The surface we are looking at lies on a bacterial dTDP-4-dehydrorhamnose 3,5-epimerase, where a stretch of beta strands and the neighboring loops offer a nanobody a mixture of hydrophobic side chains, polar groups and exposed backbone. The structures and binding effects here all came from model predictions, and experiments might tell a different story.

The target sequence was: MLVEQSILKDVKIIRPEIYHDERGSFLELFKSSNFKKFGLPSKFVQENQVFSKQGVLRGLHYQLNYPQGKLVRCIIGAIFDVVVDIRKGSPDFAKFTIIEISAENQIAVFIPEGFAHGYIVTSKESLVLYNCTNEYNPEDEYGIIWNDSILNINWGNQSPIISKKDSCLPSLSNQSFLPVY

The starting nanobody was: QVQLQESGGGLVQAGGSLRLSCAASGRTKSILVMGWFRKAPGKEREFVAAILLFPDQTYYADSVKGRFAFSRDNAKNTVYLQMNSLKPEDTAVYYCVASYAVYNNIDEPEAYSYWGQGTQVTVSS

Backbone model:
Amino acid sequence: MLVEQSILKDVKIIRPEIYHDERGSFLELFKSSNFKKFGLPSKFVQENQVFSKQGVLRGLHYQLNYPQGKLVRCIIGAIFDVVVDIRKGSPDFAKFTIIEISAENQIAVFIPEGFAHGYIVTSKESLVLYNCTNEYNPEDEYGIIWNDSILNINWGNQSPIISKKDSCLPSLSNQSFLPVY
Amino acid sequence: QVQLQESGGGLVQAGGSLRLSCAASGRTKSILVMGWFRKAPGKEREFVAAILLFPDQTYYADSVKGRFAFSRDNAKNTVYLQMNSLKPEDTAVYYCVASYAVYNNIDEPEAYSYWGQGTQVTVSS
């Protein structure tokens, strides 16, 4: 297992070791001892599966009082995974990274607490799995609008398919409820 | 690992043109951005241009806008920098750069994990 530091210091890019033979392949997705060795969470309390069609955009989401670290994988298809540092007072405040996560590249991304998260499906469909360090709390979920003019994220698609809830999220400048660095 | 190989540098008179090429090899499949930086003697590394490889969006430093044009050939994992109306101040070593990740400050050297060895461009007056 290789763990690379992303451009955003606290965001980790995880490359599993993949073992091939004539029957197919094997990889370890989560192994507590390896995660602990690299300073990653060794315990996750909730796992979600998300199936999405091409061009679906989800995010940008975070929890404030019960913040979540997230370990994100794409089991079928491909996504652009977007992570934004929204911690007030952070030297990286309003900085983001975009990385491709796919069944083909087997990359996983660890998104720390205090970051907003979203993604867009770039394949015909996607199956995303992600593990959370805190349980989903709908009364503690906040967000930033996907097309925020300050962030100016290039999602690669000008007409994404977005839920009503996500299309109504506030801009970064209008979001009063941000984590603190 | 990604290896980047620059070519097309050389000596040219002011007002002339050069075309730089950068071929990427190795684990290139998930590269999302490629670009060019330059370093002149006694100066810090300076951003020149970048291209997002999906959806082919280009960015330029103000000092080169309208003179330099960035393009790519998907079939060959190769990007090109067409440099026109060259000036003596364009004299530098030009480095091809790449990353698997896109960062909102693409003009900073820290945004790029992979660097070529550089190709010299010299513009004589």

Numbering runs sequentially along each chain rather than following an antibody scheme. At the outset, the binder's CDR1 placed L32 against target F80, I98 and I99, with polar contacts from K29 and S30 nearby. CDR2 reached target F80, N154 and G156, while CDR3 ran along the target from A94 to I98 and also met I7 and R15. Each variant was compared with its parent, the leading design at that moment.

We begin in CDR3, with N to M at position 104, a substitution predicted to be strongly deleterious. The binder's asparagine had hydrogen-bonded to the backbone of target A94 and F96 while resting against K95 and F96. Methionine is longer and has no amide to offer that backbone, which may have been the trouble. The variant could not be placed reliably on the target, so its contacts were unknown, and the starting design remained the parent.

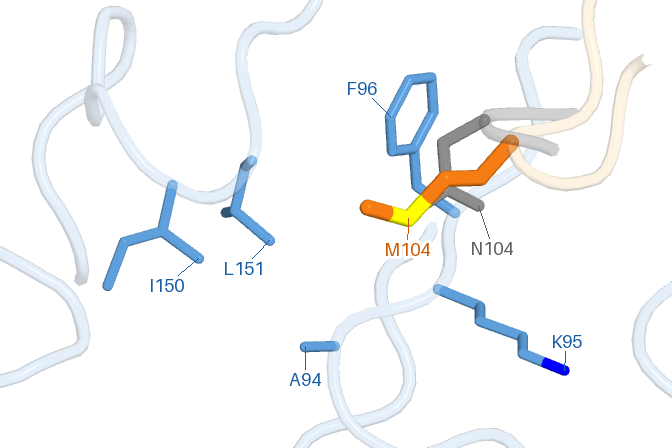
N to M at position 104 near target A94, K95 and F96, with the old side chain gray, the new one orange and target residues blue. In every panel, a dashed line is a polar contact in that particular model; the discussion ignores those that don't recur across predictions.

Over in CDR2, Q to N at position 57 was expected to give a stronger binder. The glutamine had hydrogen-bonded to target N154, whereas the shorter asparagine only grazed it. Elsewhere, binder F54 gained contact with target I98, and binder Y103 with target S6. Those adjustments may have outweighed the lost bond, though the contacts at position 57 alone did not explain the gain. This variant became the parent.

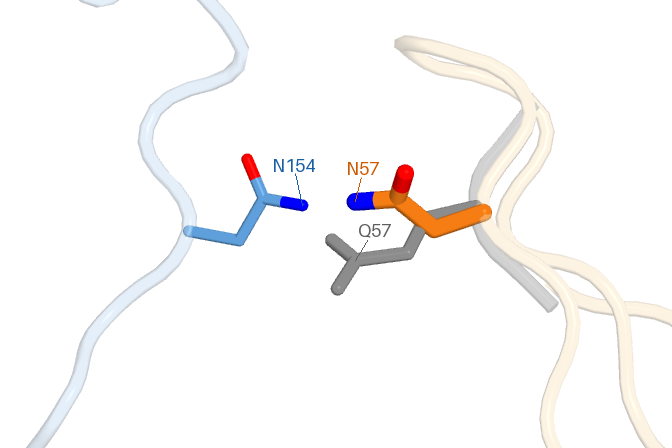
Q to N at position 57, beside target N154.

In the same loop, P to T at position 55 was predicted to be beneficial. Proline had lain against target G156, and threonine made only glancing contact with G156 and N154. Its neighbor, binder F54, gave up target I98 and settled against N154. Proline restricts the backbone, so removing it plausibly let the loop sit differently. The threonine was carried forward.

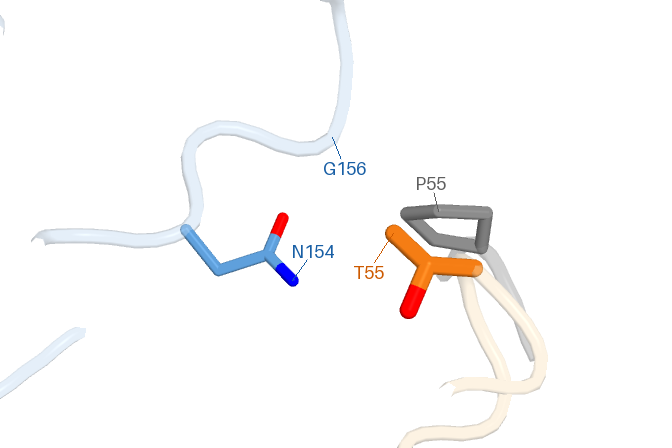
P to T at position 55, with target N154 and G156.

Back in CDR3, V to T at position 102 was expected to make a much weaker binder. Valine had leaned on target I98 and shared a backbone-to-backbone hydrogen bond with it. Threonine kept both and added a hydrogen bond involving backbone with target T97. However, binder L52 lost contact with target N154, and binder Y103 lost its bond to the backbone of target I7. A hydroxyl in place of a methyl may have suited this hydrophobic spot poorly and unsettled the fit. The valine stayed.

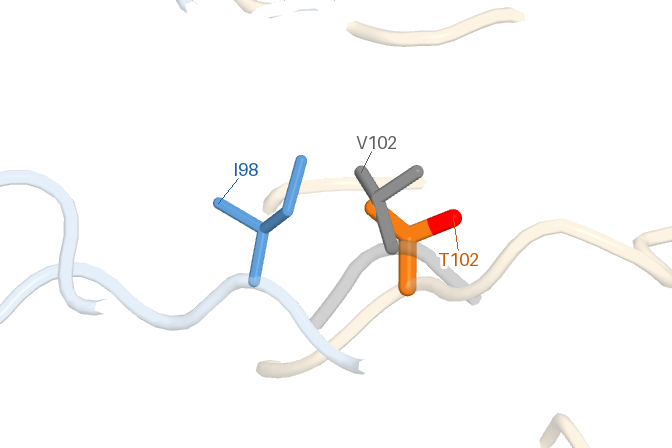
V to T at position 102, next to target I98.

The next variant combined V to I at position 33, F to Y at position 54 and N to D at position 105, and the combination was predicted to be beneficial. Binder residue 33 had no persistent target contact in either form. Y54 kept the phenylalanine's contacts with target F80, N154 and G156 and added a hydrogen bond to the backbone of N154, as a ring bearing a hydroxyl can. Binder N105 had only brushed target K95, but the negatively charged aspartate formed a salt bridge with it. Either new interaction could have helped, and the credit could not be divided. All three substitutions passed into the new parent.

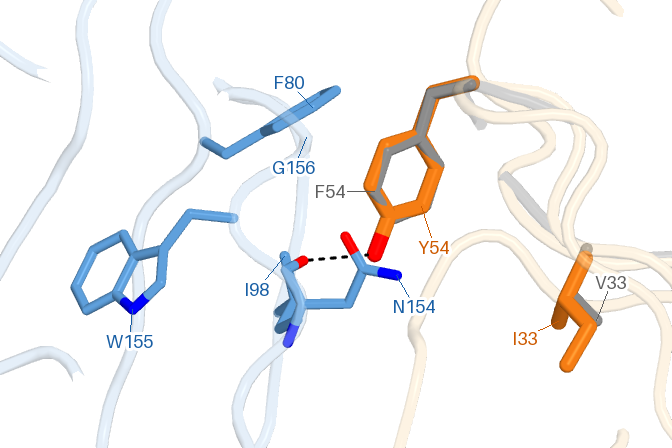
F to Y at position 54 and V to I at position 33, with target F80, I98, N154 and G156.

Then came Y to H at position 54, N to Y at position 104 and D to Q at position 105, together predicted to be highly deleterious. They replaced the binder residues that bonded to the backbone of target N154, bonded to the backbone of A94 and F96, and paired with the charge of K95. No trustworthy arrangement of the complex emerged, so the new contacts could not be read. The earlier methionine result made position 104 a suspect without clearing the others. The parent was retained.

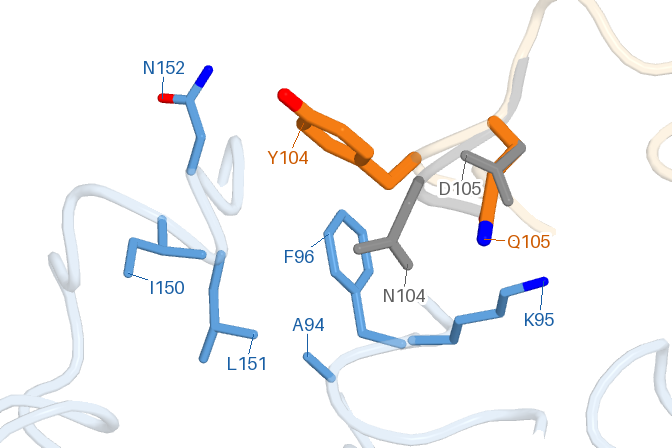
N to Y at position 104 and D to Q at position 105, laid onto the earlier design's pose near target A94, K95 and F96.

On its own, N to Q at position 104 was expected to yield a weaker binder. Glutamine still touched target F96 and bonded to it backbone to backbone, but the asparagine's bond to A94 and contact with K95 were gone. Binder Y103 traded target T97 for L8 and K95, and binder V102 gained a backbone hydrogen bond with T97. An extra methylene apparently put the amide out of position, and the variant was set aside.

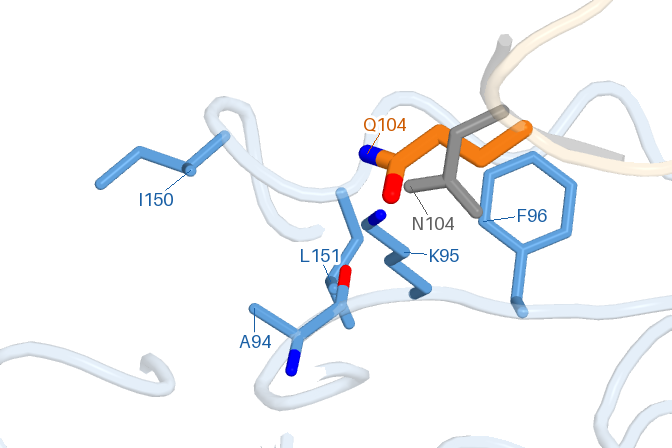
N to Q at position 104, facing target A94, K95 and F96.

A much weaker binder was expected from V to W at position 102. Tryptophan preserved the valine's contacts with target I98, reached F96 and N154, and added a backbone hydrogen bond with T97. Binder A101 and D105 also came to rest against target I99 and K95, respectively. Yet binder L52 lost target N154, just as it had with threonine. The bulky ring may have disturbed a close fit, and the broader contact did not earn it a place.

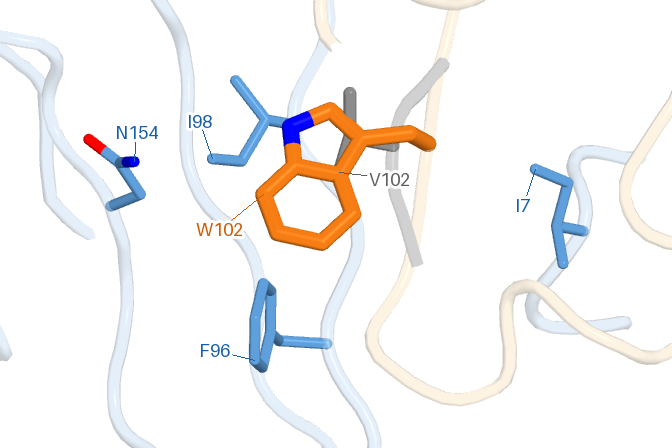
V to W at position 102, among target I7, F96, I98 and N154.

Combining S to A at position 30, Y to H at position 59 and V to I at position 102 was predicted to be strongly deleterious. Without the serine hydroxyl, binder residue 30 lost its hydrogen bonds to target E100 and N105. Binder residue 59 lost a faint touch on target N154, while I102 met target I98 as valine had. The missing serine bonds were the most visible cost, but the larger isoleucine could also have contributed. None of these was kept.

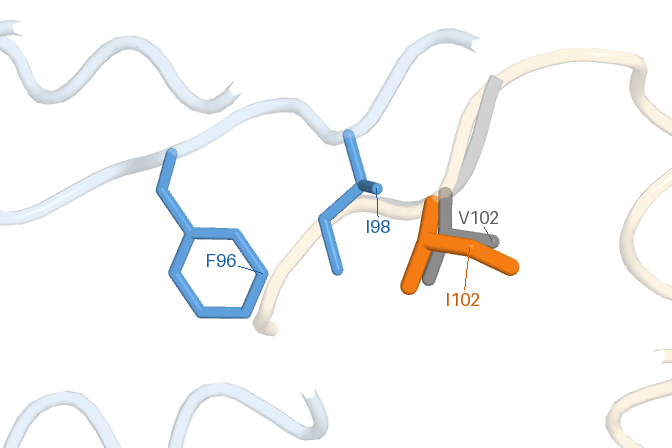
V to I at position 102, with target F96 and I98.

For Y to H at position 54, Y to H at position 103 and E to M at position 110, the joint effect was predicted to be deleterious. Binder H54 retained target F80 and the bond to the N154 backbone, but no longer lay against N154 and G156. Binder H103 stayed against target I7 and T97, exchanging a bond to the I7 backbone for one to T97. Binder residue 110 only skimmed I7 either way, and binder V102 lost its side-chain contact with target I98. The smaller rings perhaps filled the surface less well. The parent stood.

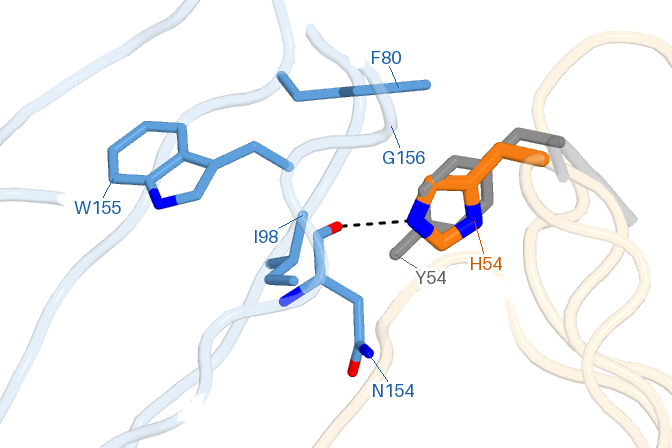
Y to H at position 54, with target F80, N154 and G156.

N to D at position 104 was predicted to be severely deleterious. Aspartate still rested against target K95 and F96, and binder Y103 picked up target S6, but the hydrogen bonds to the A94 and F96 backbone disappeared. Aspartate has nearly asparagine's shape yet cannot donate a hydrogen bond from its side chain, which suggested that the amide's donor group mattered. The asparagine stayed.

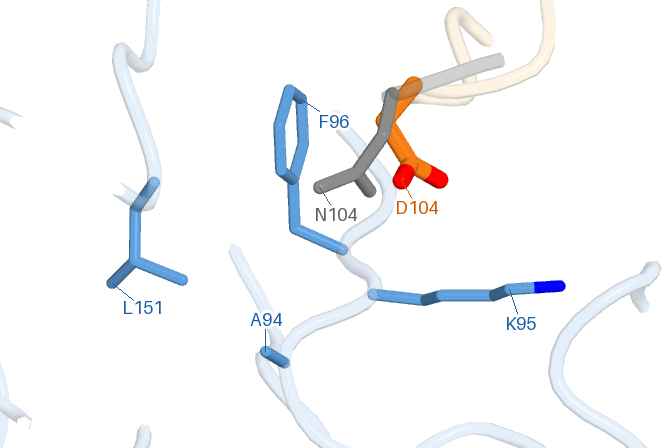
N to D at position 104, beside target A94, K95 and F96.

With N to F at position 104, the variant was expected to be a far weaker binder. The ring lay against target K95 and F96 but made none of the asparagine's hydrogen bonds. Hydrophobic contact seemed a poor replacement for them, and the parent was unchanged.

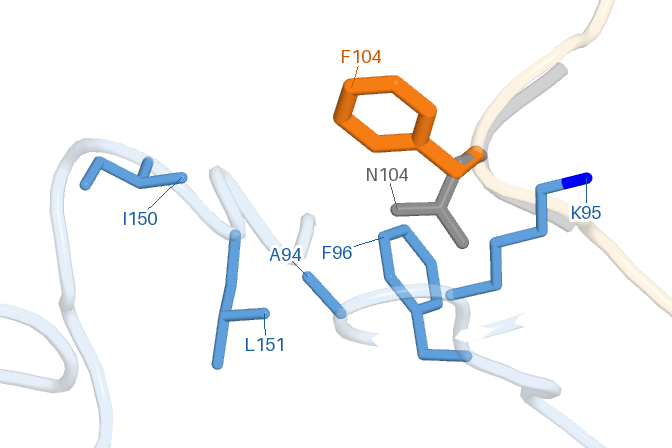
N to F at position 104, near target A94, K95 and F96.

E to K at position 108 was predicted to be roughly neutral. Neither side chain held a lasting contact with the target, which probably explained why reversing the charge mattered so little. Binder S30 did lose its bond to target N105, with no evident penalty. The lysine was not adopted.

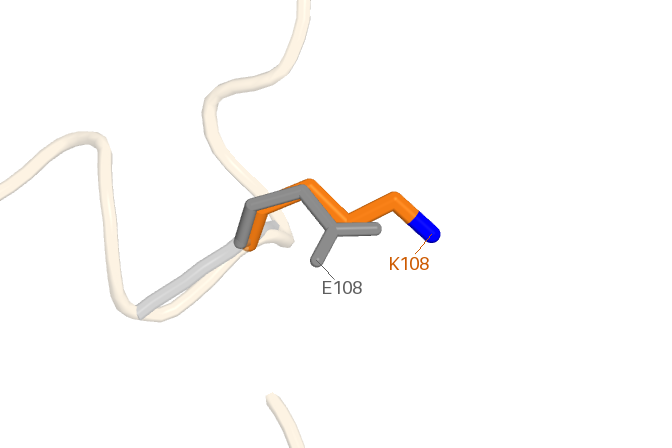
E to K at position 108, with no target residue close enough to be drawn.

N to D at position 57 was expected to leave binding about the same. Aspartate formed a hydrogen bond to target N154, which the asparagine had only grazed. As with the original glutamine, a bond from this position brought no apparent advantage, so the parent kept its asparagine.

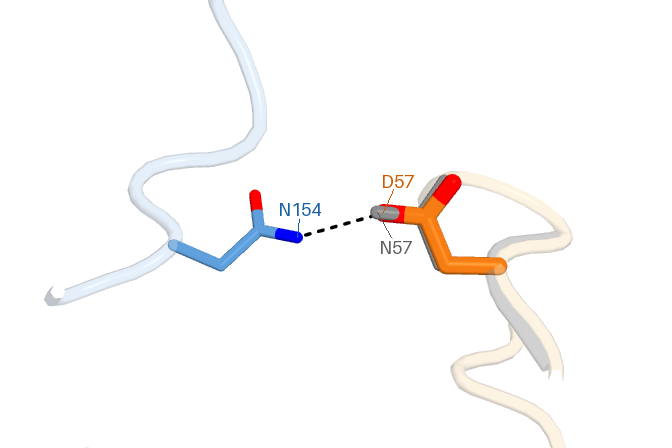
N to D at position 57, beside target N154.

In CDR2, L to I at position 52, Y to F at position 54 and T to L at position 55 were together predicted to be strongly deleterious. Binder I52 made only slight contact with target N154, where leucine had sat firmly. Binder F54 kept target F80 and G156 but lost N154, including the backbone bond. Binder L55 pressed more closely on N154 and G156 than threonine had, while binder S30 lost its bond to target E100. A poorer grip from positions 52 and 54 was a plausible cause, though no single substitution could be blamed. The variant was dropped.

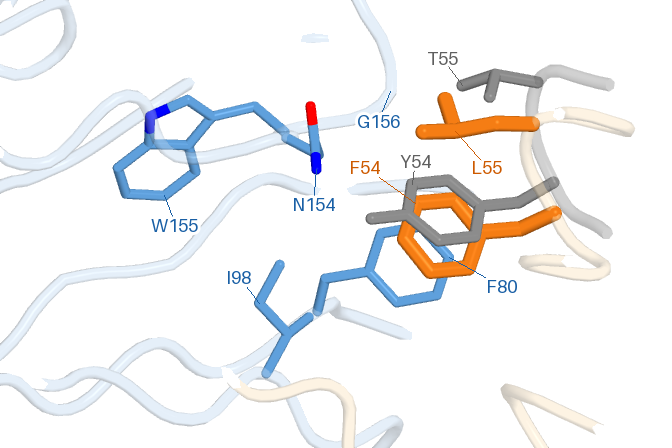
Y to F at position 54 and T to L at position 55, with target F80, N154 and G156.

The best design overall therefore carried I33, Y54, T55, N57 and D105. It was expected to be a much stronger binder than the start, and its interface was modelled with confidence.

Its sequence was: QVQLQESGGGLVQAGGSLRLSCAASGRTKSILIMGWFRKAPGKEREFVAAILLYTDNTYYADSVKGRFAFSRDNAKNTVYLQMNSLKPEDTAVYYCVASYAVYNDIDEPEAYSYWGQGTQVTVSS

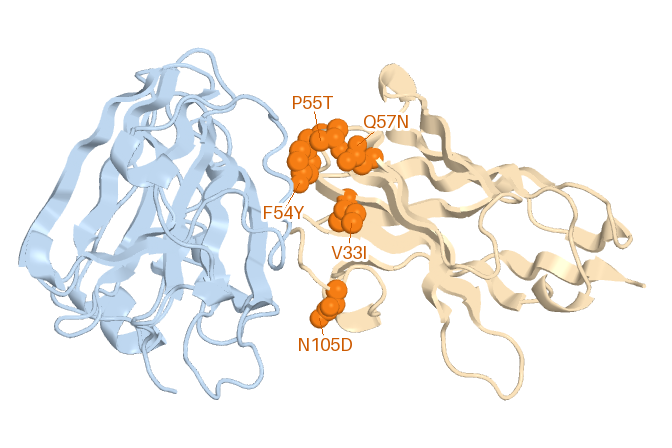
The whole final complex, with the target pale blue, the binder pale orange and the side chains that differ from the start as orange spheres.

So what did this target want? Above all, the predictions favored asparagine at binder position 104, a short amide able to bond to the backbone of target A94 and F96, and valine at 102, a small hydrophobic group against target I98. Supported only by combined substitutions were binder tyrosines at 54 and 103, bonding to the target backbone at N154 and I7, along with leucine at 52 against N154, serine at 30 near E100 and aspartate at 105 opposite K95. Binder L32 on the hydrophobic patch and K29 paired with target E104 persisted but were never varied.

The predictions also preferred threonine to proline at binder position 55 and a short polar residue at 57, and they tolerated either charge at 108. They argued against longer, aromatic or acidic replacements at 104, against polarity or bulk at 102, and against assuming that an added contact makes a better design.